# Editing a minibinder against a response regulatory domain-containing protein

The target is a response regulatory domain-containing protein from Synechococcales, possibly a single domain of it: MQDVGREITVAVVEDNPRIRELLQEEISDEGHRFLSFGTAEEFLKAIQDNDLTVDLVLLDVMLPGMDGLSCLRHLKQNNRPNHHDQAPKIVIVTALNDEDKRRQAMADGAEDYVLKPDLFLRLPELLRATASL

The starting minibinder is: DEAIEYLRRFMEYVARLRERLRERLPQRRAAGKLSSPEQERRIAARIFEVLVSDFLRTMERERRRRQQ

Predicted structure:
């Protein structure tokens, strides 16, 4: 039985537009808002400048310009208590497994570190869990 | 090494895709999203093509970085 909590906002930081399209379809099928950014810099600017509310971030490690681990650090350093919303859950996504990067991501406060096929497998559960908070 | 792990994880995804689509069938029917064996194969094939393409692109970028 589907447990549909509140509508959440999911930000996807991914430079591959075909991956963004797949994620948009899956997230919209679950009834949630989808925001996408092709670079970490665009995402960080949107968060910092616009009082944007995001519940879940799917953050690719390998991005043009600033990589996803650097983006993770910026998100965690700039999460201030007087912001309107709770800190978003951040899931690091990668096409290539790298134990050093996984350890770094987890130490920096990522919720998880997943390979892209695993992301698509786990996405409905991840959305449901986030929506139930 | 990375390619072998990616393929293993992808095969696991494909094996579980049918089960997850079946678990969601009542909700998909209510939303007007009917699933047939043919549509399940098309969904899997599309996701497969996109993921493999993305993986190959990533491997090529890594190969170029290692040559520098």
């Amino acid at each position: 039985m589907q447990d549909v909590g509140r509508e959440i906002t999911v930000a996807v930081v991914e430079d591959n537009p075909r991956i963004r399209e797949l994620l948009q379809e899956e997230i919209s099928d679950e009834g949630h808002r989808f925001l996408s950014f092709g670079t970490a810099e665009e995402f960080l600017k949107a968060i910092q400048d616009n009082d944007l509310t995001v519940d879940l971030v799917l953050l690719d490690v390998m991005l043009p310009g600033m990589d996803g681990l650097s983006c993770l650090r910026h998100l965690k350093q700039n999460n201030r208590p007087n912001h309107h919303d709770q800190a978003p859950k951040i899931v690091i996504v990668t096409a290539l497994n790298d134990e050093d990067k996984r350890r770094q991501a987890m130490a920096d406060g990522a919720e998880d570190y997943v390979l892209k096929p695993d992301l698509f497998l786990r996405l409905p559960e991840l959305l449901r869990a986030t929506a139930s908070l | 090494d990375e390619a072998i792990e990616y393929l293993r994880r992808f095969m696991e995804y494909v094996a579980r895709l049918r089960e997850r689509l079946r678990e969601r069938l009542p909700q998909r029917r209510a939303a007007g999203k009917l699933s047939s064996p043919e549509q399940e194969r098309r969904i899997a094939a599309r996701i497969f093509e996109v993921l493999v393409s993305d993986f190959l692109r990533t491997m090529e970028r890594e190969r170029r970085r290692r040559q520098q």

All structures here are computed, and every verdict on binding is a prediction from a modelled interface, not a measurement.

1. The first variant changes R to K at position 24, in the binder's first helix, and scores level with the starting design. The arginine forms salt bridges with target E26 and E30, while the lysine keeps only the bridge to E30. Pairing with E26 appears dispensable here, but the edit brings no advantage and is not kept.

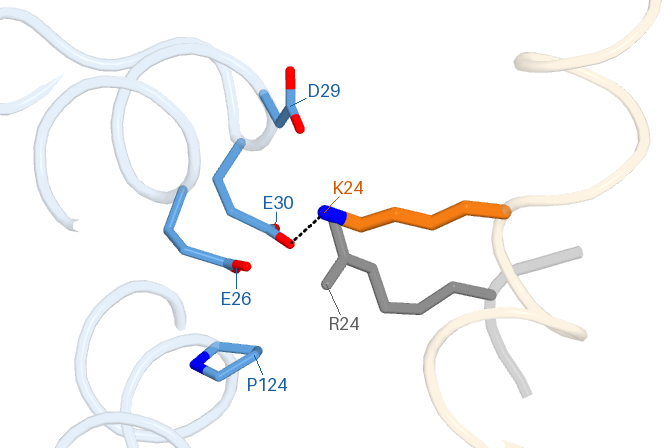
R to K at position 24, with the old side chain in gray, the new one in orange and target E26, D29, E30 and P124 in blue. Only one of the repeated predictions is pictured each time, with dashes for its possible hydrogen bonds; the text goes by what most predictions agree on, which may be fewer bonds.

2. E to M at position 62, in the second helix, makes no appreciable difference to the prediction. The glutamate rests against target M62, and the methionine reaches both M62 and L96. Meanwhile binder T58 loses touch with target M62, so the added hydrophobic contact may simply replace another. The starting design stays.

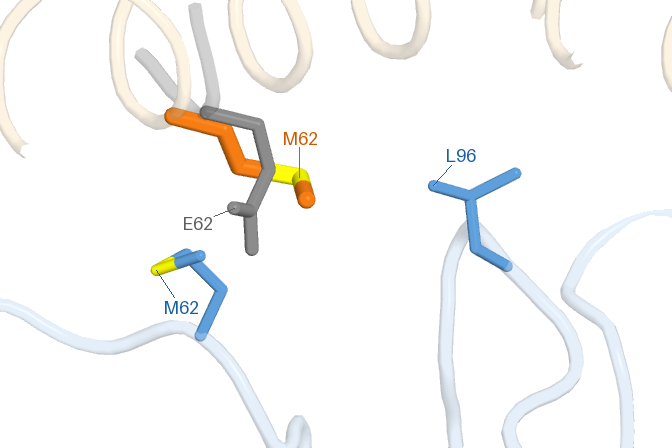
E to M at binder position 62, beside target M62 and L96.

3. With R to E at position 57, in the second helix, the variant again ties with the starting design. The salt bridge to target D15 disappears, and the glutamate only grazes target N16. Tolerance of a charge reversal suggests that this bridge contributes little. The edit is not carried forward.

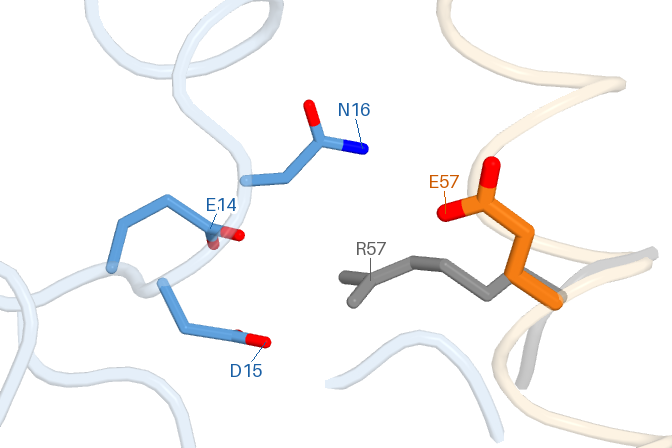
R to E at position 57, near target E14, D15 and N16.

4. Y to T at position 13, in the first helix, scores far above the starting design. The tyrosine lies against target P117, F120 and L121, whereas the smaller threonine sits against L115, P117 and D118. Binder F10 and V14 now reach target P117, binder Y6 moves from target A95 and P117 to L96, and binder R9 loses its salt bridge to target D118. Removing the bulky ring plausibly lets the helix settle more closely around the proline. This variant becomes the best design so far.

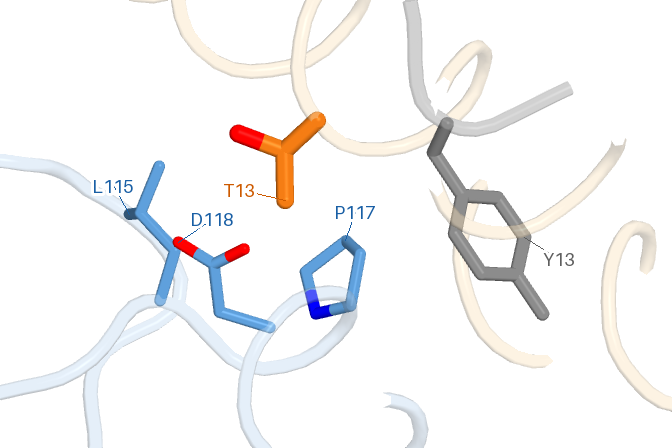
Y to T at position 13, with the old binder overlaid on the new pose, beside target L115, P117 and D118.

5. V to I at position 50, in the second helix, underperforms the best design so far in silico. Either side chain contacts target R18, I19 and L22, and binder I47 gains contact with L22 in the variant. No lost contact explains the decline, though the extra carbon may fit poorly in a space that valine already fills. Valine stays.

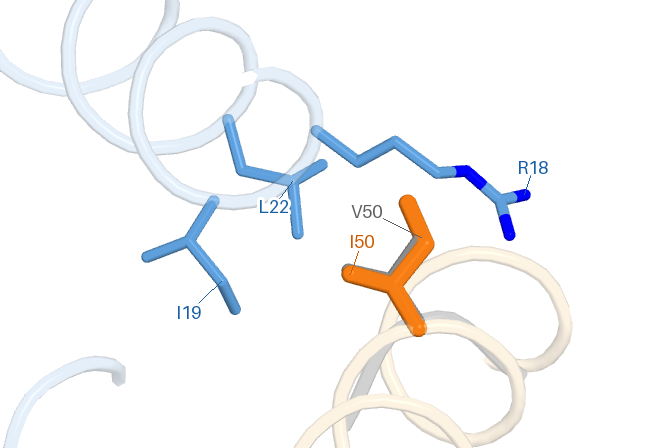
V to I at position 50, against target R18, I19 and L22.

6. M to P at position 11, in the first helix, is expected to hurt binding severely. Neither residue has a lasting contact with the target, yet binder Y6, F10 and T13 lose their respective contacts with target L96, P117 and D118. Proline lacks the backbone hydrogen needed for helical hydrogen bonding, so it probably distorts the stretch that presents these side chains. The edit is dropped.

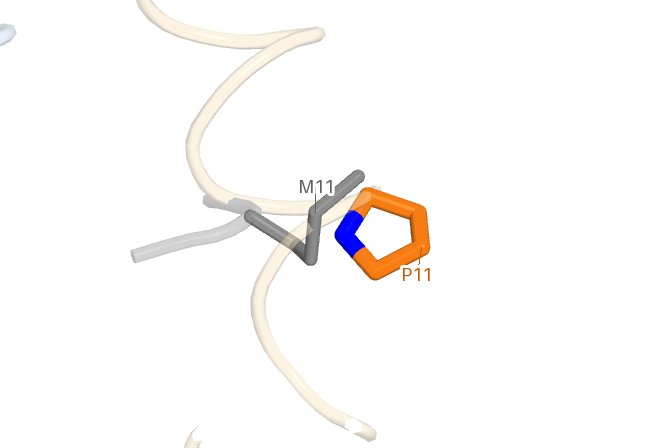
M to P at position 11, with no target residue close enough to draw.

7. Changing I to A at position 47, in the second helix, gives a variant that scores below the best design so far. Both residues only brush target L22, and the differences appear on the first helix. Binder T13 loses target D118 and binder V14 loses target P117, while binder Y6 and R9 return to earlier partners. The isoleucine may help hold the helices in the arrangement gained in variant 4, and it is retained.

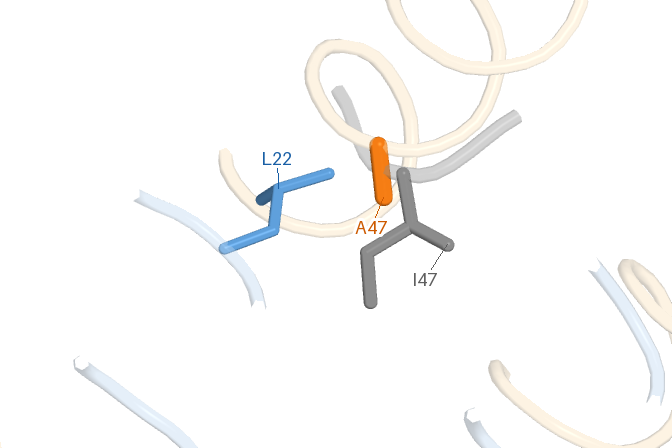
I to A at position 47, next to target L22.

8. I to H at position 47 also underperforms in silico. Where isoleucine skims target L22, histidine nestles against L22 and F120 and hydrogen bonds to E26. However, binder R16 loses its salt bridge to target D118, and binder F55 parts from target L96. The local gains may come at the expense of the wider fit, and the edit is set aside.

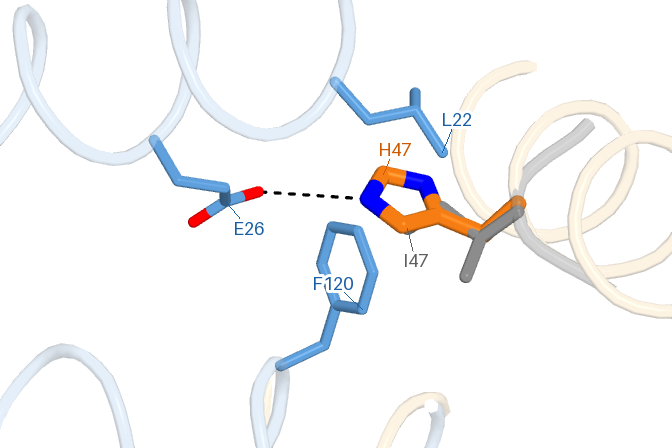
I to H at position 47, among target L22, E26 and F120.

9. R to Q at position 66, near the end of the second helix, scores far below the best design so far. The arginine has only a glancing contact with target D98, and the glutamine has no persistent partner. Losing positive charge near an acidic residue could matter, but the contacts do not explain so large a drop. Arginine stays.

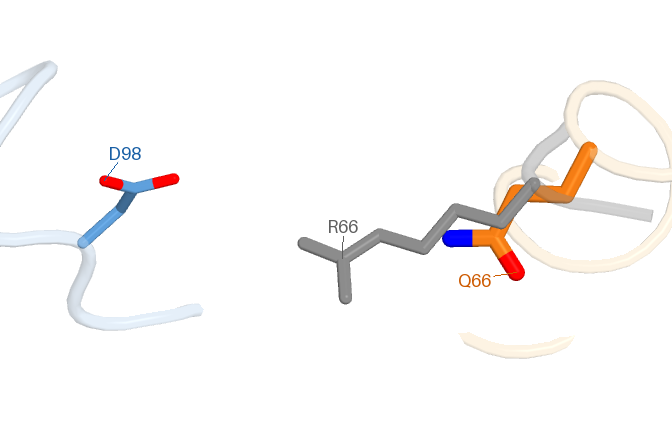
R to Q at position 66, near target D98.

10. E to D at position 62 underperforms by a wide margin in silico. In the best design so far the glutamate touches target L96, and the aspartate does too. On the first helix, binder T13 and R16 lose target D118, which pairs with binder R9 instead, and binder V14 loses target P117. Since methionine is tolerated here in the starting design, length may matter more than charge. Aspartate's weaker tendency to form helices could also contribute. The edit is discarded.

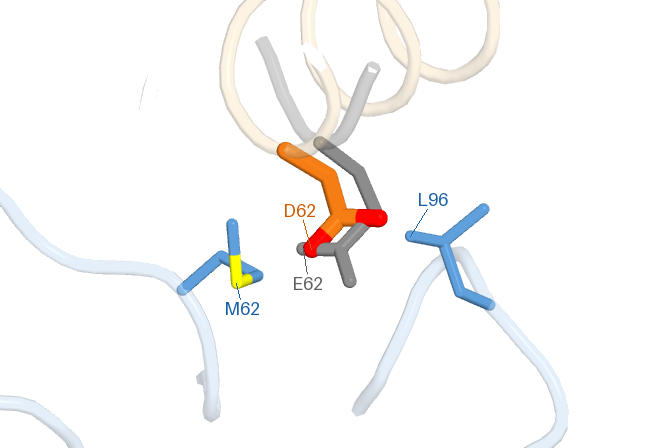
E to D at binder position 62, beside target M62 and L96.

11. E to D at position 49, in the second helix, is expected to hurt binding. The glutamate forms a salt bridge with target R18, which the aspartate hardly reaches. The charge is unchanged, so the likely cause is a side chain too short to place its carboxylate against the arginine. Glutamate is kept.

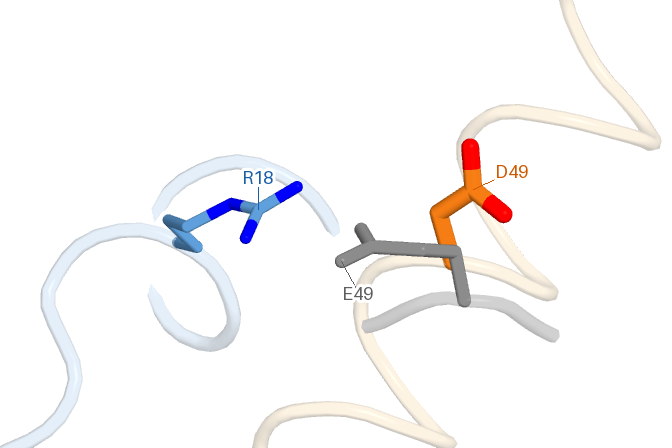
E to D at position 49, facing target R18.

12. The variant with R to N at position 20, in the first helix, outperforms the best design so far in silico. Both residues lie against target L121, and the gains come elsewhere. Binder R24 now hydrogen bonds to the backbone of target F120 and rests on P124, while binder R46 picks up target L22. A shorter, neutral neighbour may give R24 room and spare it some charge repulsion. N20 is carried forward with T13 in the new best design so far.

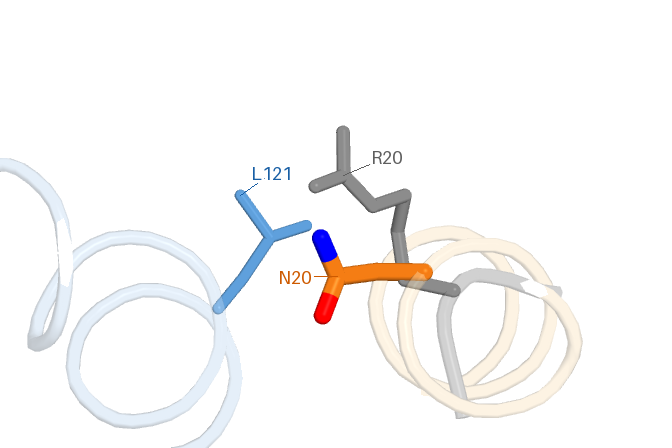
R to N at position 20, against target L121.

13. A to V at position 44, in the second helix, scores below this updated design. Neither residue engages the target consistently, and the contacts offer no explanation. Valine branches close to the backbone and suits a helix less well than alanine, so the cost may lie within the binder. Alanine remains.

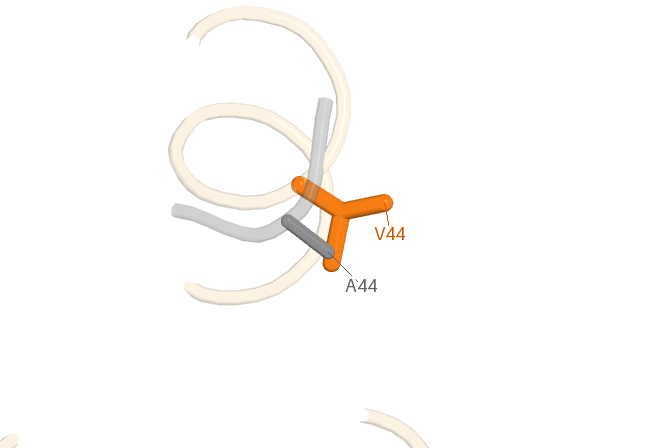
A to V at position 44, with no target residue near enough to show.

14. E to Y at position 62 leaves the prediction essentially unchanged. The glutamate now touches target M62 and L96. The tyrosine keeps only L96, while binder R61 takes up contact with target M62. Alongside the methionine and aspartate results, this suggests that the position accepts varied chemistry if the side chain is long enough. The edit is not adopted.

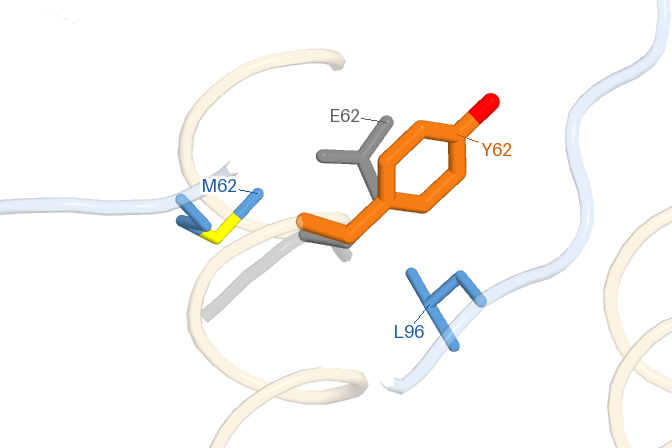
E to Y at binder position 62, beside target M62 and L96.

15. L to Q at position 51, in the second helix, scores far below the best design so far. The leucine sits against target K116, P117 and F120. With glutamine, the binder cannot be placed reliably on the target, so there are no new contacts to interpret. A polar amide is probably a poor match for the nonpolar proline and phenylalanine rings. Leucine stays.

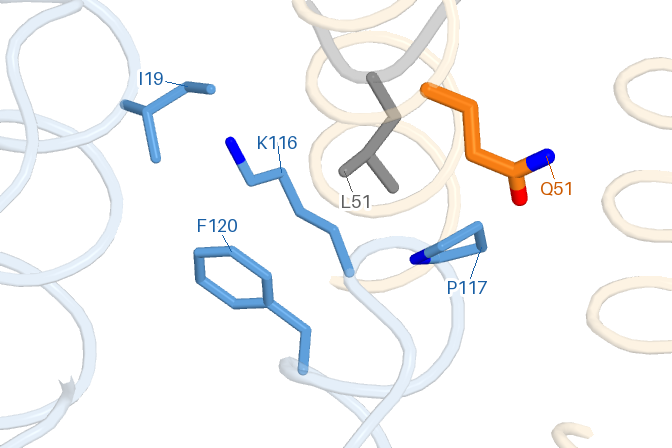
L to Q at position 51, with target I19, K116, P117 and F120.

16. R to Q at position 28, in the first helix, is expected to hurt binding greatly. The arginine forms a salt bridge with target D29, while the neutral glutamine finds no stable partner. Further along the helix, binder F10 and V14 lose target P117, and binder T13 loses target D118. The bridge may anchor one end of the helix and so keep the rest seated. The edit is rejected.

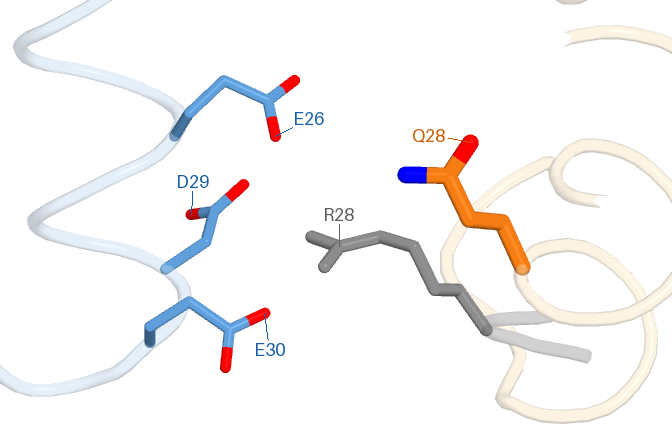
R to Q at position 28, near target E26, D29 and E30.

17. R to I at position 16, in the first helix, underperforms heavily in silico. The salt bridge to target D118 gives way to contacts with target N97 and L115, and the binder shifts on the target. Binder R9 and L17 find new partners, but F10 and T13 come away from target P117, and T13 also loses target D118. The arginine seems to keep the helix aligned in a way that a hydrophobic side chain cannot, and it is retained.

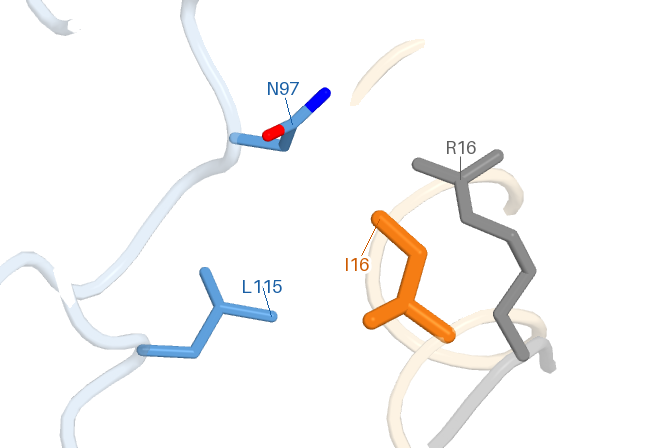
R to I at position 16, with the old binder overlaid on the new pose, beside target N97 and L115.

The best design overall is variant 12, which carries Y to T at position 13 and R to N at position 20. It scores far above the starting design, and its interface is predicted with confidence.

Its sequence is: DEAIEYLRRFMETVARLRENLRERLPQRRAAGKLSSPEQERRIAARIFEVLVSDFLRTMERERRRRQQ

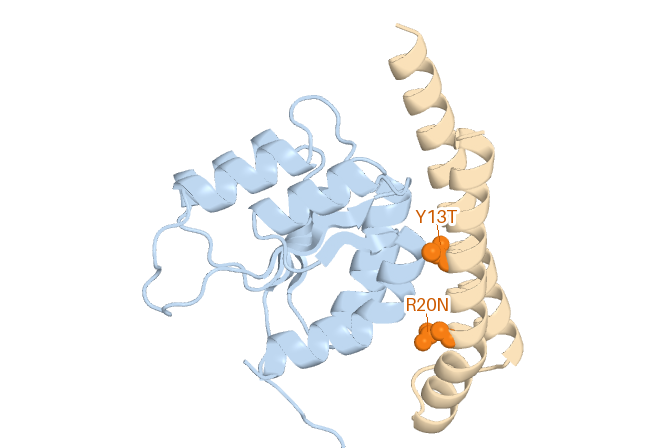
The final complex, with the target in pale blue, the binder in pale orange and the edited side chains T13 and N20 as orange spheres.

Against this target, the predictions favor a binder that fits closely around target P117, F120 and L121. Binder F10, V14, L17 and L51 supply the hydrophobic surface, with a compact threonine at position 13 and a short, neutral asparagine at 20. On the second helix, V50 fits against target R18, I19 and L22, and isoleucine is preferred to alanine or histidine at 47. Binder Y6, F55, T58 and M59 cover target L96, and binder D54 pairs with target K116, although no variant tests these positions.

Around this core, the predictions favor long charged side chains: binder R16 for target D118, binder R28 for target D29 and binder E49 for target R18. Arginine is also preferred at 66, for unclear reasons, while position 57 tolerates glutamate in the starting design and 62 tolerates methionine or tyrosine. The predictions disfavor a bulky ring at 13, proline at 11, a polar amide at 51, aspartate at 49 or 62, valine at 44 and isoleucine at 50.